The target was a DUF1971 domain-containing protein from Alphaproteobacteria, possibly a single domain of a longer chain. Its site combined exposed strands, a short helix, neighbouring loops and the C-terminal tail, and the binder was an antibody Fv. All structures and outcomes described here were predicted by computation, and none was measured experimentally.

Target sequence: MLNTFPNNLVRYSETSVFNEDTVPEGLQRNHKTKPGVWAKAVVTRGSIDYILEDTPEDVLRVDAGNFALIEPEVPHHVRVTGEVTFQLEFYRAQNT

Starting Fv: VH: QVQLVQSGAEVKKPGASVKVSCKASGYNFAKYTLHWVRQAPGQRLEWMGDIEVDIFAVGYNQKFKGRVTITRDTSASTAYMELSSLRSEDTAVYYCARDDDDYIDSWGQGTLVTVSS VL: DIVMTQSPLSLPVTPGEPASISCRSRQSLYAYNGNNVLAWYLQKPGQSPQLLIYKASEKASGVPDRFSGSGSGTDFTLKISRVEAEDVGVYYCFQDFYFPATFGGGTKLEIK

A model of the two together, with the target as the first chain:
Amino acid sequence: MLNTFPNNLVRYSETSVFNEDTVPEGLQRNHKTKPGVWAKAVVTRGSIDYILEDTPEDVLRVDAGNFALIEPEVPHHVRVTGEVTFQLEFYRAQNT
Amino acid sequence: QVQLVQSGAEVKKPGASVKVSCKASGYNFAKYTLHWVRQAPGQRLEWMGDIEVDIFAVGYNQKFKGRVTITRDTSASTAYMELSSLRSEDTAVYYCARDDDDYIDSWGQGTLVTVSS
Amino acid sequence: DIVMTQSPLSLPVTPGEPASISCRSRQSLYAYNGNNVLAWYLQKPGQSPQLLIYKASEKASGVPDRFSGSGSGTDFTLKISRVEAEDVGVYYCFQDFYFPATFGGGTKLEIK
């Protein structure tokens, strides 16, 4: 596992809660976060597939009660195939 | 050509609100983050917040907690910044600016907001 | 907030002479991808800021070769090899690696 996960991350932003009808197109195709920005795709109902663009065959299925960790600058997308409820939470390092 | 064209100057009284618009052209508006930055007379640039347009993810500088609201209308390629409960200290030029891969590469022309009694 | 300290605050320069502007970040701006998340902007009198340098050392498109950026971690430098009259304005360093994003206090470059 990565040693790039800083121990001073703070949640600074979040999206609205998405369902299968409201998932933005930008999340469903080649998306990445800025340098220094981590995210969690937090699922509360149903599931999502989290797919890295560099290894599209390695699909991570994220079920309710779990999250996908989104590392800075890593190209990815989310795939939704059924009913779902999820939200993105955004984190950055804070002053130490 | 990337362009960010902002709404015109405003004169407001203390306690009022102001909403500044920023119309984007020359690029795919939805794919980029926009920043809002202000500059009081003789002062440094001050970051207010940003918006990742397509997913409507907004980060606010806690200094402006509860007074700033950043929104967008993707179909109009336009972002908005609303600042409420204005004080004289809020007199500044307000800029929108496009972020390309963690640096700002294009700035709007600025909108002067004057708050006076 | 991450304090970005610039020096000098004011920099009078004779045309044709070099100039050097320092920016110090309280915390390292060295990202996990190997880049320093630090940009330099010039705000000419009466204008919006314009990008000069990104990733600490990369010149933005259209920026003259006399401008260069260097440094890593917490200490960064913008250099102008030979100052011209058009270089007058306020120079800002900027970070968007830590929340909230912050600018340096600015360095006003003036022709002497």
């Amino acid at each position: 596992m990565l040693n790039t996960f800083p121990n001073n991350l703070v949640r600074y932003s979040e999206t609205s809660v998405f369902n299968e009808d409201t998932v933005p197109e930008g999340l469903q195709r080649n998306h990445k976060t800025k340098p220094g920005v981590w995210a969690k795709a937090v699922v509360t109902r149903g599931s999502i597939d989290y797919i890295l663009e560099d290894t599209p065959e390695d699909v991570l299925r994220v079920d309710a009660g779990n999250f996908a960790l989104i590392e800075p600058e890593v190209p990815h997308h989310v795939r939704v195939t059924g009913e779902v409820t999820f939200q993105l939470e955004f984190y950055r390092a804070q002053n130490t | 050509q990337v362009q960010l064209v902002q709404s015109g100057a405003e004169v407001k009284k203390p306690g009022a609100s102001v909403k500044v618009s920023c119309k984007a052209s020359g690029y795919n508006f939805a794919k980029y983050t926009l920043h809002w930055v202000r500059q009081a007379p003789g002062q440094r640039l001050e970051w207010m917040g940003d918006i990742e347009v397509d997913i409507f993810a907004v980060g606010y500088n806690q200094k402006f907690k509860g007074r700033v609201t950043i929104t967008r209308d993707t179909s109009a390629s336009t972002a908005y910044m609303e600042l409420s409960s204005l004080r004289s200290e809020d007199t500044a030029v307000y800029y929108c600016a496009r972020d390309d891969d963690d640096y700002i590469d294009s700035w709007g022309q600025g909108t002067l907001v004057t708050v006076s009694s | 907030d991450i304090v970005m300290t610039q020096s000098p605050l004011s920099l009078p320069v004779t045309p044709g002479e070099p100039a050097s502007i320092s920016c110090r970040s309280r915390q390292s701006l060295y990202a996990y991808n190997g880049n320093n998340v630090l940009a330099w902007y010039l705000q000419k009198p009466g204008q919006s800021p314009q990008l000069l340098i990104y990733k600490a050392s990369e010149k933005a498109s259209g920026v003259p070769d006399r401008f260069s950026g260097s440094g890593s971690g917490t200490d960064f430098t913008l250099k102008i090899s030979r100052v011209e009259a058009e270089d007058v304005g306020v120079y800002y360093c900027f970070q968007d690696f830590y929340f909230p994003a912050t600018f340096g206090g600015g360095t006003k470059l003036e022709i002497k």

Residues are numbered sequentially along each chain, not by an antibody scheme. Binder residues carry VH or VL, and residues without a chain label belong to the target. In the starting model, CDR-H2 covered a patch around T15, P24 and F90, while acidic CDR-H3 residues met the loop bearing K32 and K34. CDR-L3 ran from that loop to R92 and the tail beyond it. Each design was built on, and compared with, the current lead, initially the starting Fv.

The first design, VL Y98D, replaced a CDR-L3 tyrosine that rested against A93. The prediction was a worse binder. The complex could not be modelled with confidence, so no new contacts could be assigned. A short, charged side chain was probably a poor partner for the methyl group of A93.

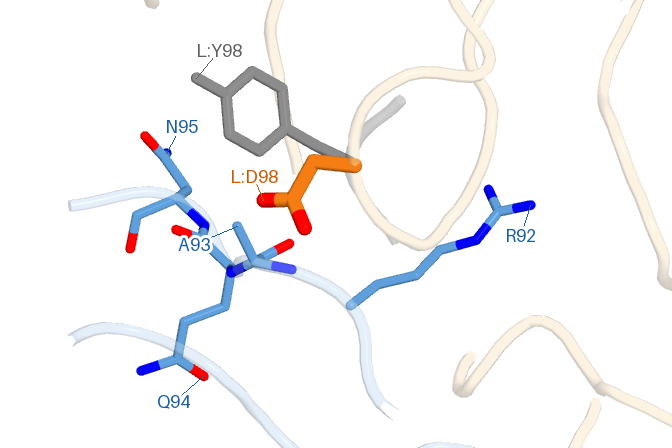
VL Y98D laid onto the earlier design's pose near R92, A93, Q94 and N95, with the old side chain in gray, the new one in orange and target residues in blue. Here and below, any dashes link polar atoms that lie close in one sampled model; the text goes by what most predictions agree on, which may be fewer bonds.

VH I55F/A57S and VL Y32W were introduced together. VH I55 had contacted T15, P24, L27 and F90, VH A57 had touched F90, and VL Y32 had lain against W38. With these mutations in place, the target was predicted to be engaged less well than by the current lead. No reliable pose emerged. Larger rings may have crowded the interface, or serine may have suited F90 poorly, but the effects could not be separated.

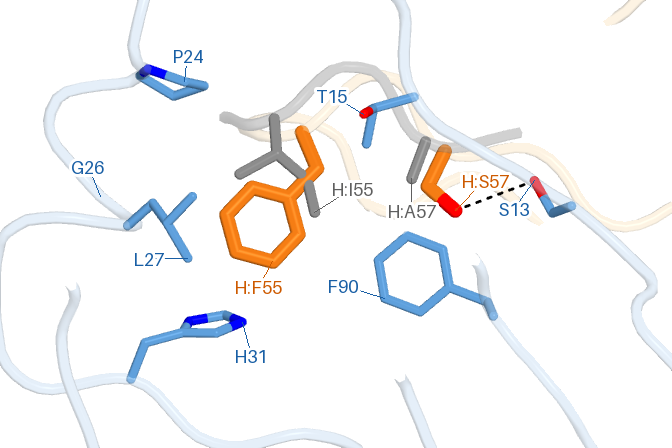
VH I55F/A57S near T15, P24, L27 and F90.

VL Y98L exchanged the tyrosine beside A93 for a smaller aliphatic residue. The variant's predicted grip on the target was far tighter than before, and it became the current lead. The leucine lay against N95, VL F99 gained a main-chain hydrogen bond with N95, and VL Q27 bonded to the backbone of Q94 and T96. Bonds from the backbones of VL D1 and VL D96, to N95 and R92 respectively, were lost. Leucine appeared to let the tail settle closely along the light chain.

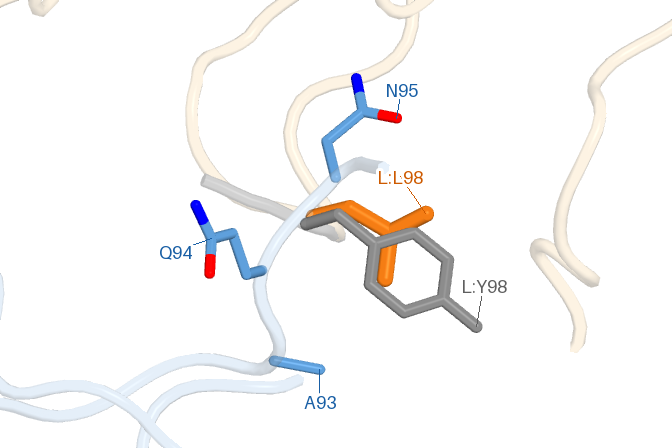
VL Y98L beside A93, Q94 and N95.

VL L98I then replaced the leucine contacting N95 with its isomer. The variant's computed binding underperformed the current lead. Isoleucine touched A93 and N95, and VL D1 and VL Q27 bonded to N95, but the tail backbone bonds gained with leucine disappeared. Branching nearer the main chain probably shifted the tail, suggesting that hydrophobicity alone was insufficient here.

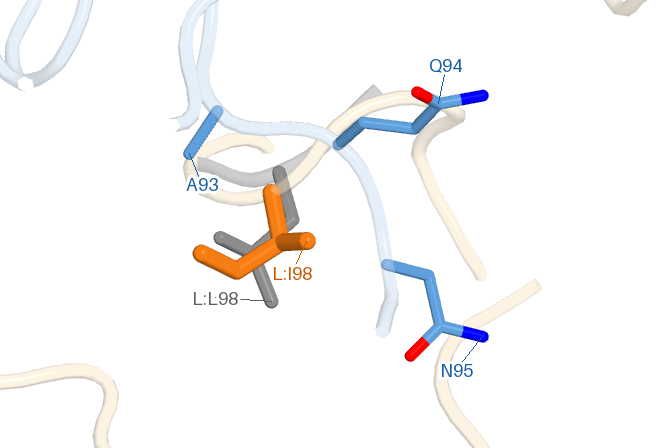
VL L98I beside A93, Q94 and N95.

VL L98F put an aromatic ring in place of the same leucine next to N95. The resulting Fv was predicted to be a far looser binder than the current lead. Its placement on the target was uncertain. A rigid ring may have fitted poorly where leucine had accommodated the tail.

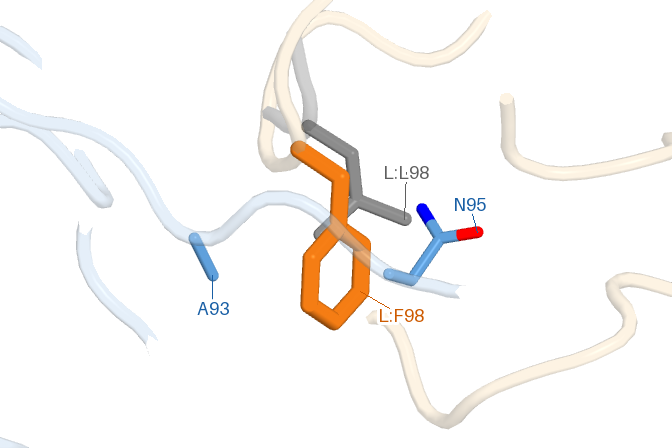
VL L98F beside A93 and N95.

VL D96N removed the charge from an aspartate that formed salt bridges with K34 and R92. It gave a far worse binder in the prediction, and no dependable pose was obtained. Because asparagine is close to aspartate in size and shape, the result pointed to a need for negative charge between these basic residues.

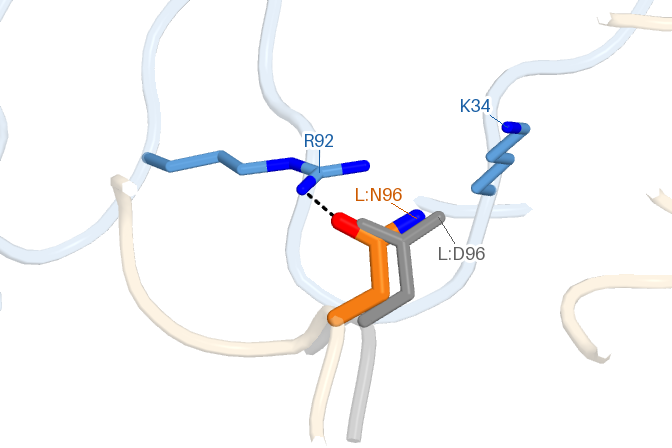
VL D96N with K34 and R92.

VL F97Y added a hydroxyl to the ring lying over P35 and G36. With it in place, the target was expected to be engaged about as well as by the current lead, which was retained. Tyrosine kept the same contacts, and its hydroxyl apparently found no useful partner.

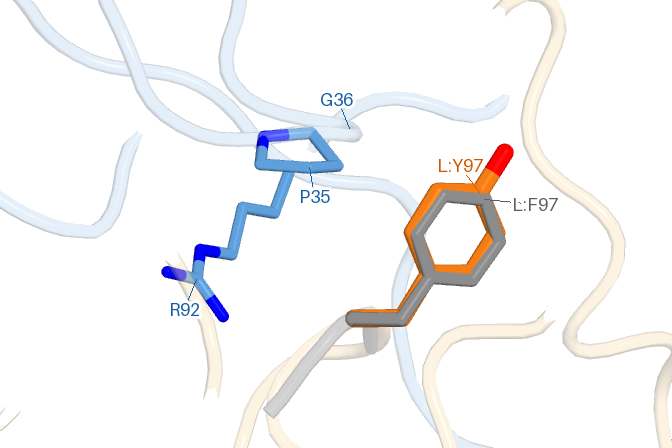
VL F97Y near P35, G36 and R92.

The next design combined VH A57S/G59S with VL F99W/P100R. VH A57 had touched F90, and VH G59 had grazed Y12 and S13. VL F99 had lain against Y12 and R92 and paired its backbone with A93 and N95, while the backbone of VL P100 had bonded to N95. The variant's predicted grip was far looser than before, with no trustworthy pose. Adding an arginine near R92 and removing proline's constraint on the loop were plausible liabilities, although no mutation could be singled out.

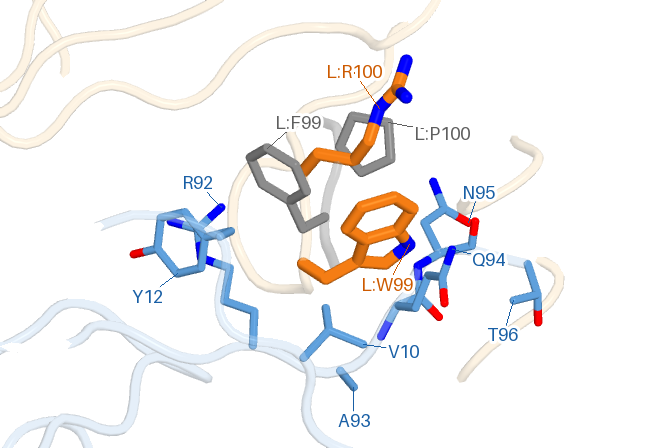
VL F99W/P100R laid onto the earlier design's pose near Y12, R92, A93 and N95.

VH K31D/D99M was combined with VL F97L. VH K31 had lacked a stable contact, VH D99 had formed a salt bridge with K34, and VL F97 had covered P35 and G36. This variant's modelled binding outperformed the current lead, and all three mutations were carried forward. VH D31 formed a salt bridge with R29, VH M99 lay along K34, and VL L97 stayed against P35. VH D50 took over the pairing with K34, so the lysine gained a nonpolar neighbour without losing charge compensation. The backbone of VL D96 also bonded to R92 again. These gains seemingly outweighed the loss of contact between VH I55 and L27 and the approach of VH D102 to the like-charged E73, though individual contributions were unresolved.

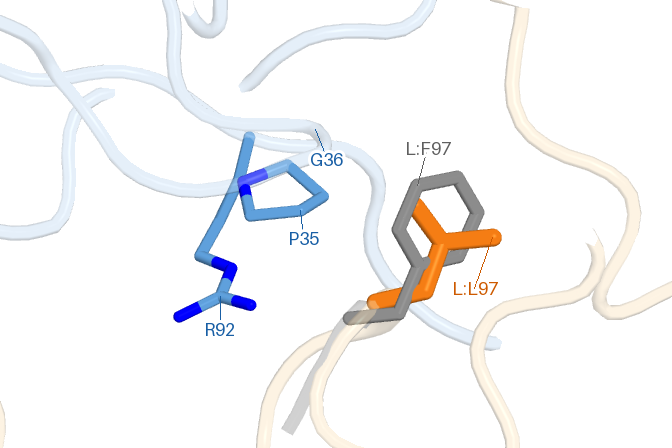
VL F97L near P35, G36 and R92.

VL L98Y restored the original tyrosine at a position where leucine now only brushed R92 and A93. The resulting Fv was predicted to bind more loosely than the current lead. Tyrosine again rested against A93. Since leucine was preferred despite its light contact, its advantage may have lain in leaving room for the tail.

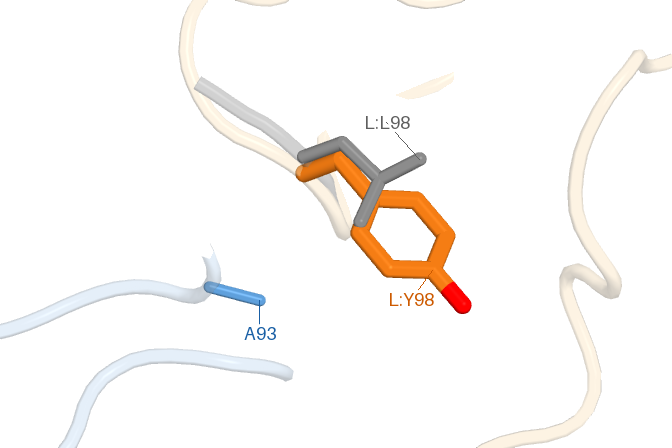
VL L98Y beside A93.

VL F99R replaced the phenylalanine that lay against Y12 and R92 and shared a backbone hydrogen bond with A93. The prediction was a far worse binder, for which no pose could be assigned reliably. Arginine would have brought positive charge next to R92 and removed a nonpolar partner from Y12, either of which could have been costly.

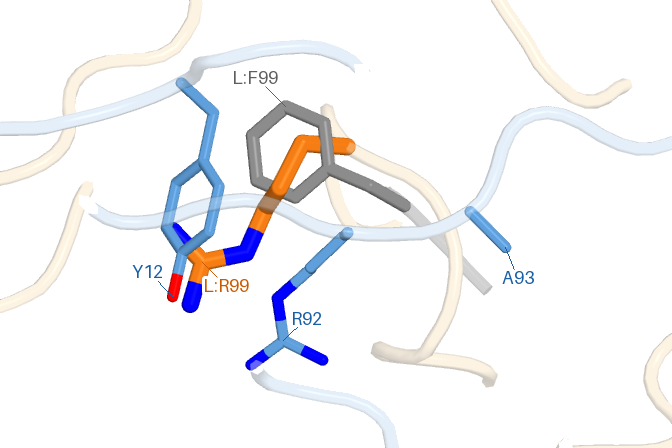
VL F99R near Y12, R92 and A93.

VL F99L made that same neighbour of Y12 and R92 smaller and aliphatic. With leucine in place, the target was predicted to be engaged better, and the design became the current lead. Both side-chain contacts survived, the backbone now paired with N95 as well as A93, and VH D102 gained a salt bridge with K32. An aromatic ring thus seemed unnecessary, provided that a hydrophobic group sat here and the backbone could follow the tail.

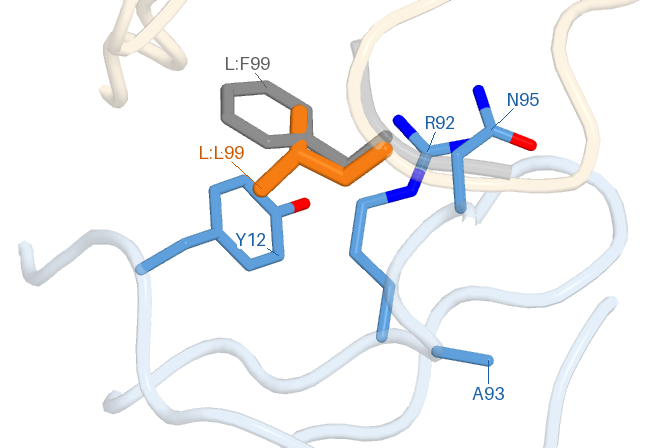
VL F99L near Y12, R92, A93 and N95.

VL L98N substituted a polar residue of similar size for the leucine, which in this lead contacted N95. The variant's computed grip was far looser than before. Asparagine made only glancing contact with R92, A93 and N95. Although VL D1 gained a backbone bond with N95, the bonds from VL L99 to N95 and VL Q27 to the T96 backbone were lost, as was the salt bridge between VH D102 and K32. The position therefore appeared to need leucine's nonpolar character as well as its shape.

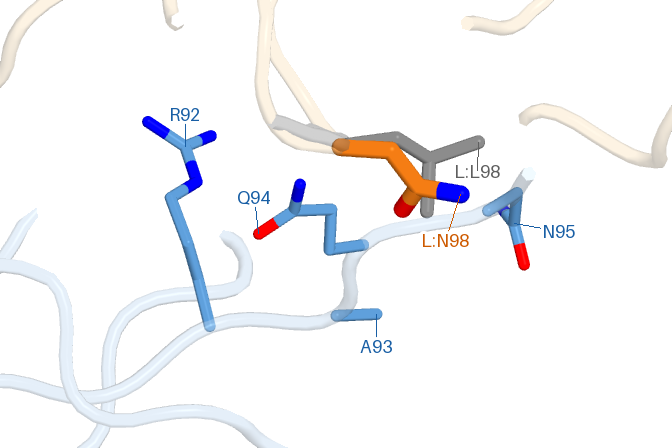
VL L98N near R92, A93, Q94 and N95.

VH E52I/D101E was introduced with VL Y32F/L99W. VH E52 had hydrogen-bonded to H31, VH D101 had paired with K32, VL Y32 had bonded to T4 and E71 in this lead, and VL L99 had contacted Y12 and R92. The variant's predicted binding roughly paralleled the current lead, and the mutations were not kept. VH I52 reached F90, and VL W99 extended to V10 while preserving the contacts with Y12 and R92 and the backbone pairing. However, the salt bridges from VH D101 and VH D102 to K32 vanished, VH E101 lay against P35 close to the like-charged E73, and VL F32 had no lasting contact. Added nonpolar contact may have offset the polar losses.

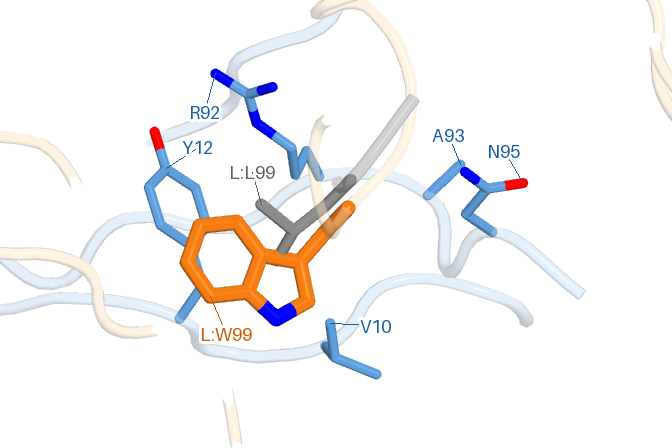
VL L99W near V10, Y12, R92, A93 and N95.

VH G59F placed a large side chain on a glycine that only skimmed Y12 and S13. The resulting Fv was predicted to be a far looser binder than the current lead. The ring contacted Y12 and F90, and VL Q27 gained a bond to N95, but VL L99 lost its backbone pairing with both A93 and N95. The added bulk probably displaced CDR-L3 from the tail, costing more than the aromatic contacts returned.

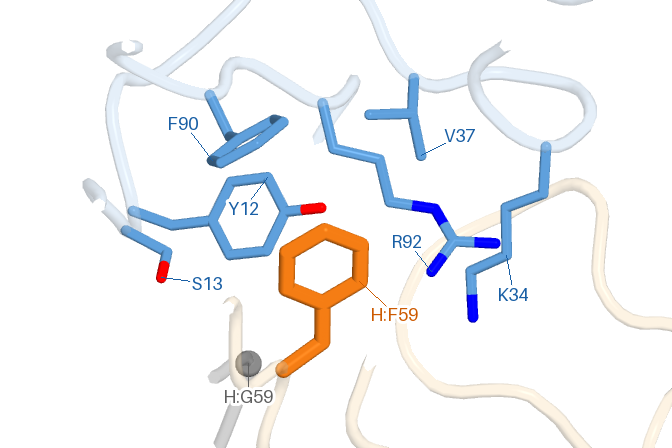
VH G59F near Y12, S13, F90 and R92.

VH D54S was combined with VL A31L/Y32S. VH D54 had bonded to the backbone of G26, VL A31 had been marginally in contact with E73, and VL Y32 had bonded to T4 and E71. The predicted result was a far worse binder. Neither serine retained its predecessor's hydrogen bonds. VL L31 reached P35 and VH I55 regained L27, but VL L97 lost P35, VL D96 lost close packing with K34, and VH D102 no longer paired with K32. Lost polar anchors and competition for P35 could both have contributed.

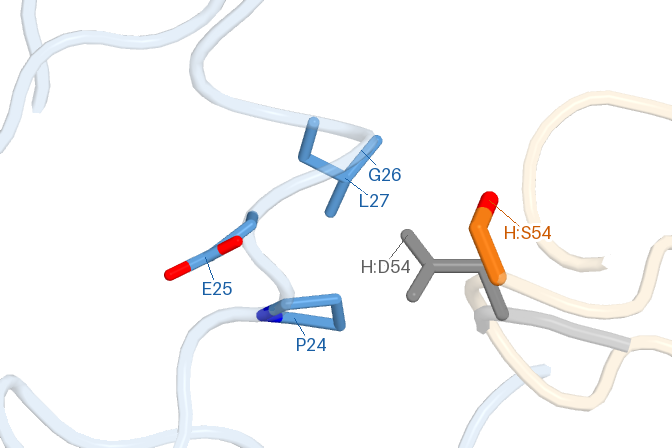
VH D54S near P24, E25, G26 and L27.

VH T33H/D54E/I55L/A57V altered CDR-H1 and CDR-H2. VH T33 had made no persistent contact, VH D54 had bonded to the G26 backbone, VH I55 had contacted T15, P24 and F90, and VH A57 had touched F90. With these mutations in place, the target was predicted to be engaged better than by the current lead, and all four were retained. VH H33 lay against K34, and VH E54 kept the G26 bond while reaching P24. VH L55 covered T15, P24 and H31, and VH V57 spanned T15 and F90. VH D102 lost its salt bridge with K32, and VL D96 its close packing with K34. Fuller coverage of the patch by modest changes in size plausibly explained the gain, though no mutation was tested alone.

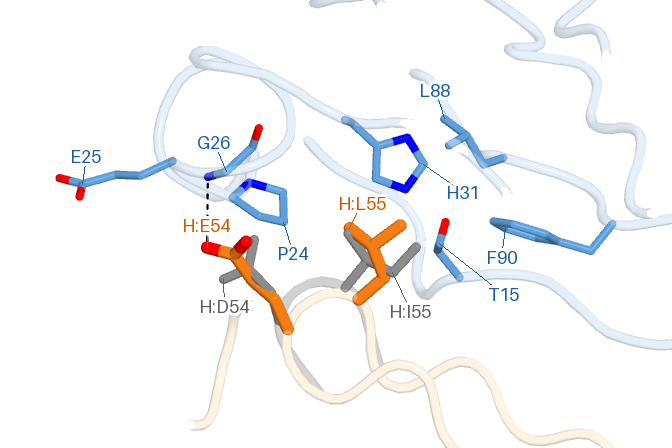
VH D54E/I55L near T15, P24, G26, H31 and F90.

This design was the best overall, with a confidently modelled interface and far better predicted binding than the starting Fv. It carried VH K31D/T33H/D54E/I55L/A57V/D99M and VL F97L/Y98L/F99L.

Final Fv: VH: QVQLVQSGAEVKKPGASVKVSCKASGYNFADYHLHWVRQAPGQRLEWMGDIEVELFVVGYNQKFKGRVTITRDTSASTAYMELSSLRSEDTAVYYCARMDDDYIDSWGQGTLVTVSS VL: DIVMTQSPLSLPVTPGEPASISCRSRQSLYAYNGNNVLAWYLQKPGQSPQLLIYKASEKASGVPDRFSGSGSGTDFTLKISRVEAEDVGVYYCFQDLLLPATFGGGTKLEIK

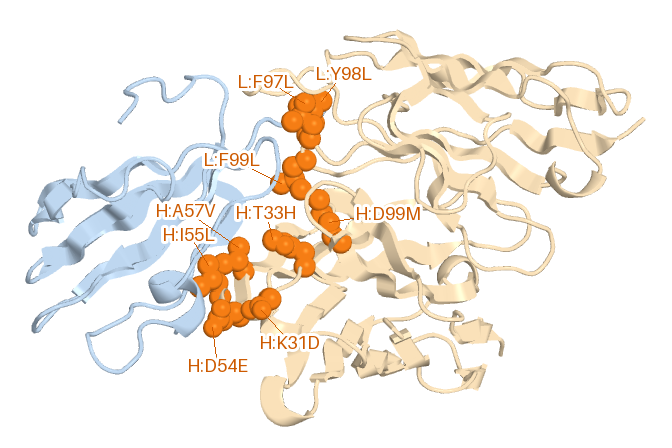
The final complex, with the target in pale blue, the binder in pale orange and side chains that differ from the start as orange spheres.

Taken together, the predictions favored a CDR-L3 that held an aspartate at VL 96 between K34 and R92 and paired its backbone with the tail at A93 and N95. Leucine was preferred at VL 98 over every aromatic, β-branched, polar or charged alternative tried. VL 99 called for a hydrophobic side chain against Y12 and R92, with leucine preferred to phenylalanine, while VL 97 accepted either a ring or leucine over P35. On evidence from combined mutations only, the models also favored acidic residues facing R29, K32 and K34, methionine and histidine flanking K34, a carboxylate at VH 54 for the G26 backbone, and medium-sized aliphatic residues at VH 55 and VH 57 over T15, P24 and F90. They disfavored neutralizing VL D96, placing positive charge beside R92, and adding bulk at VH 59, where new contacts came at the expense of backbone pairing with the tail.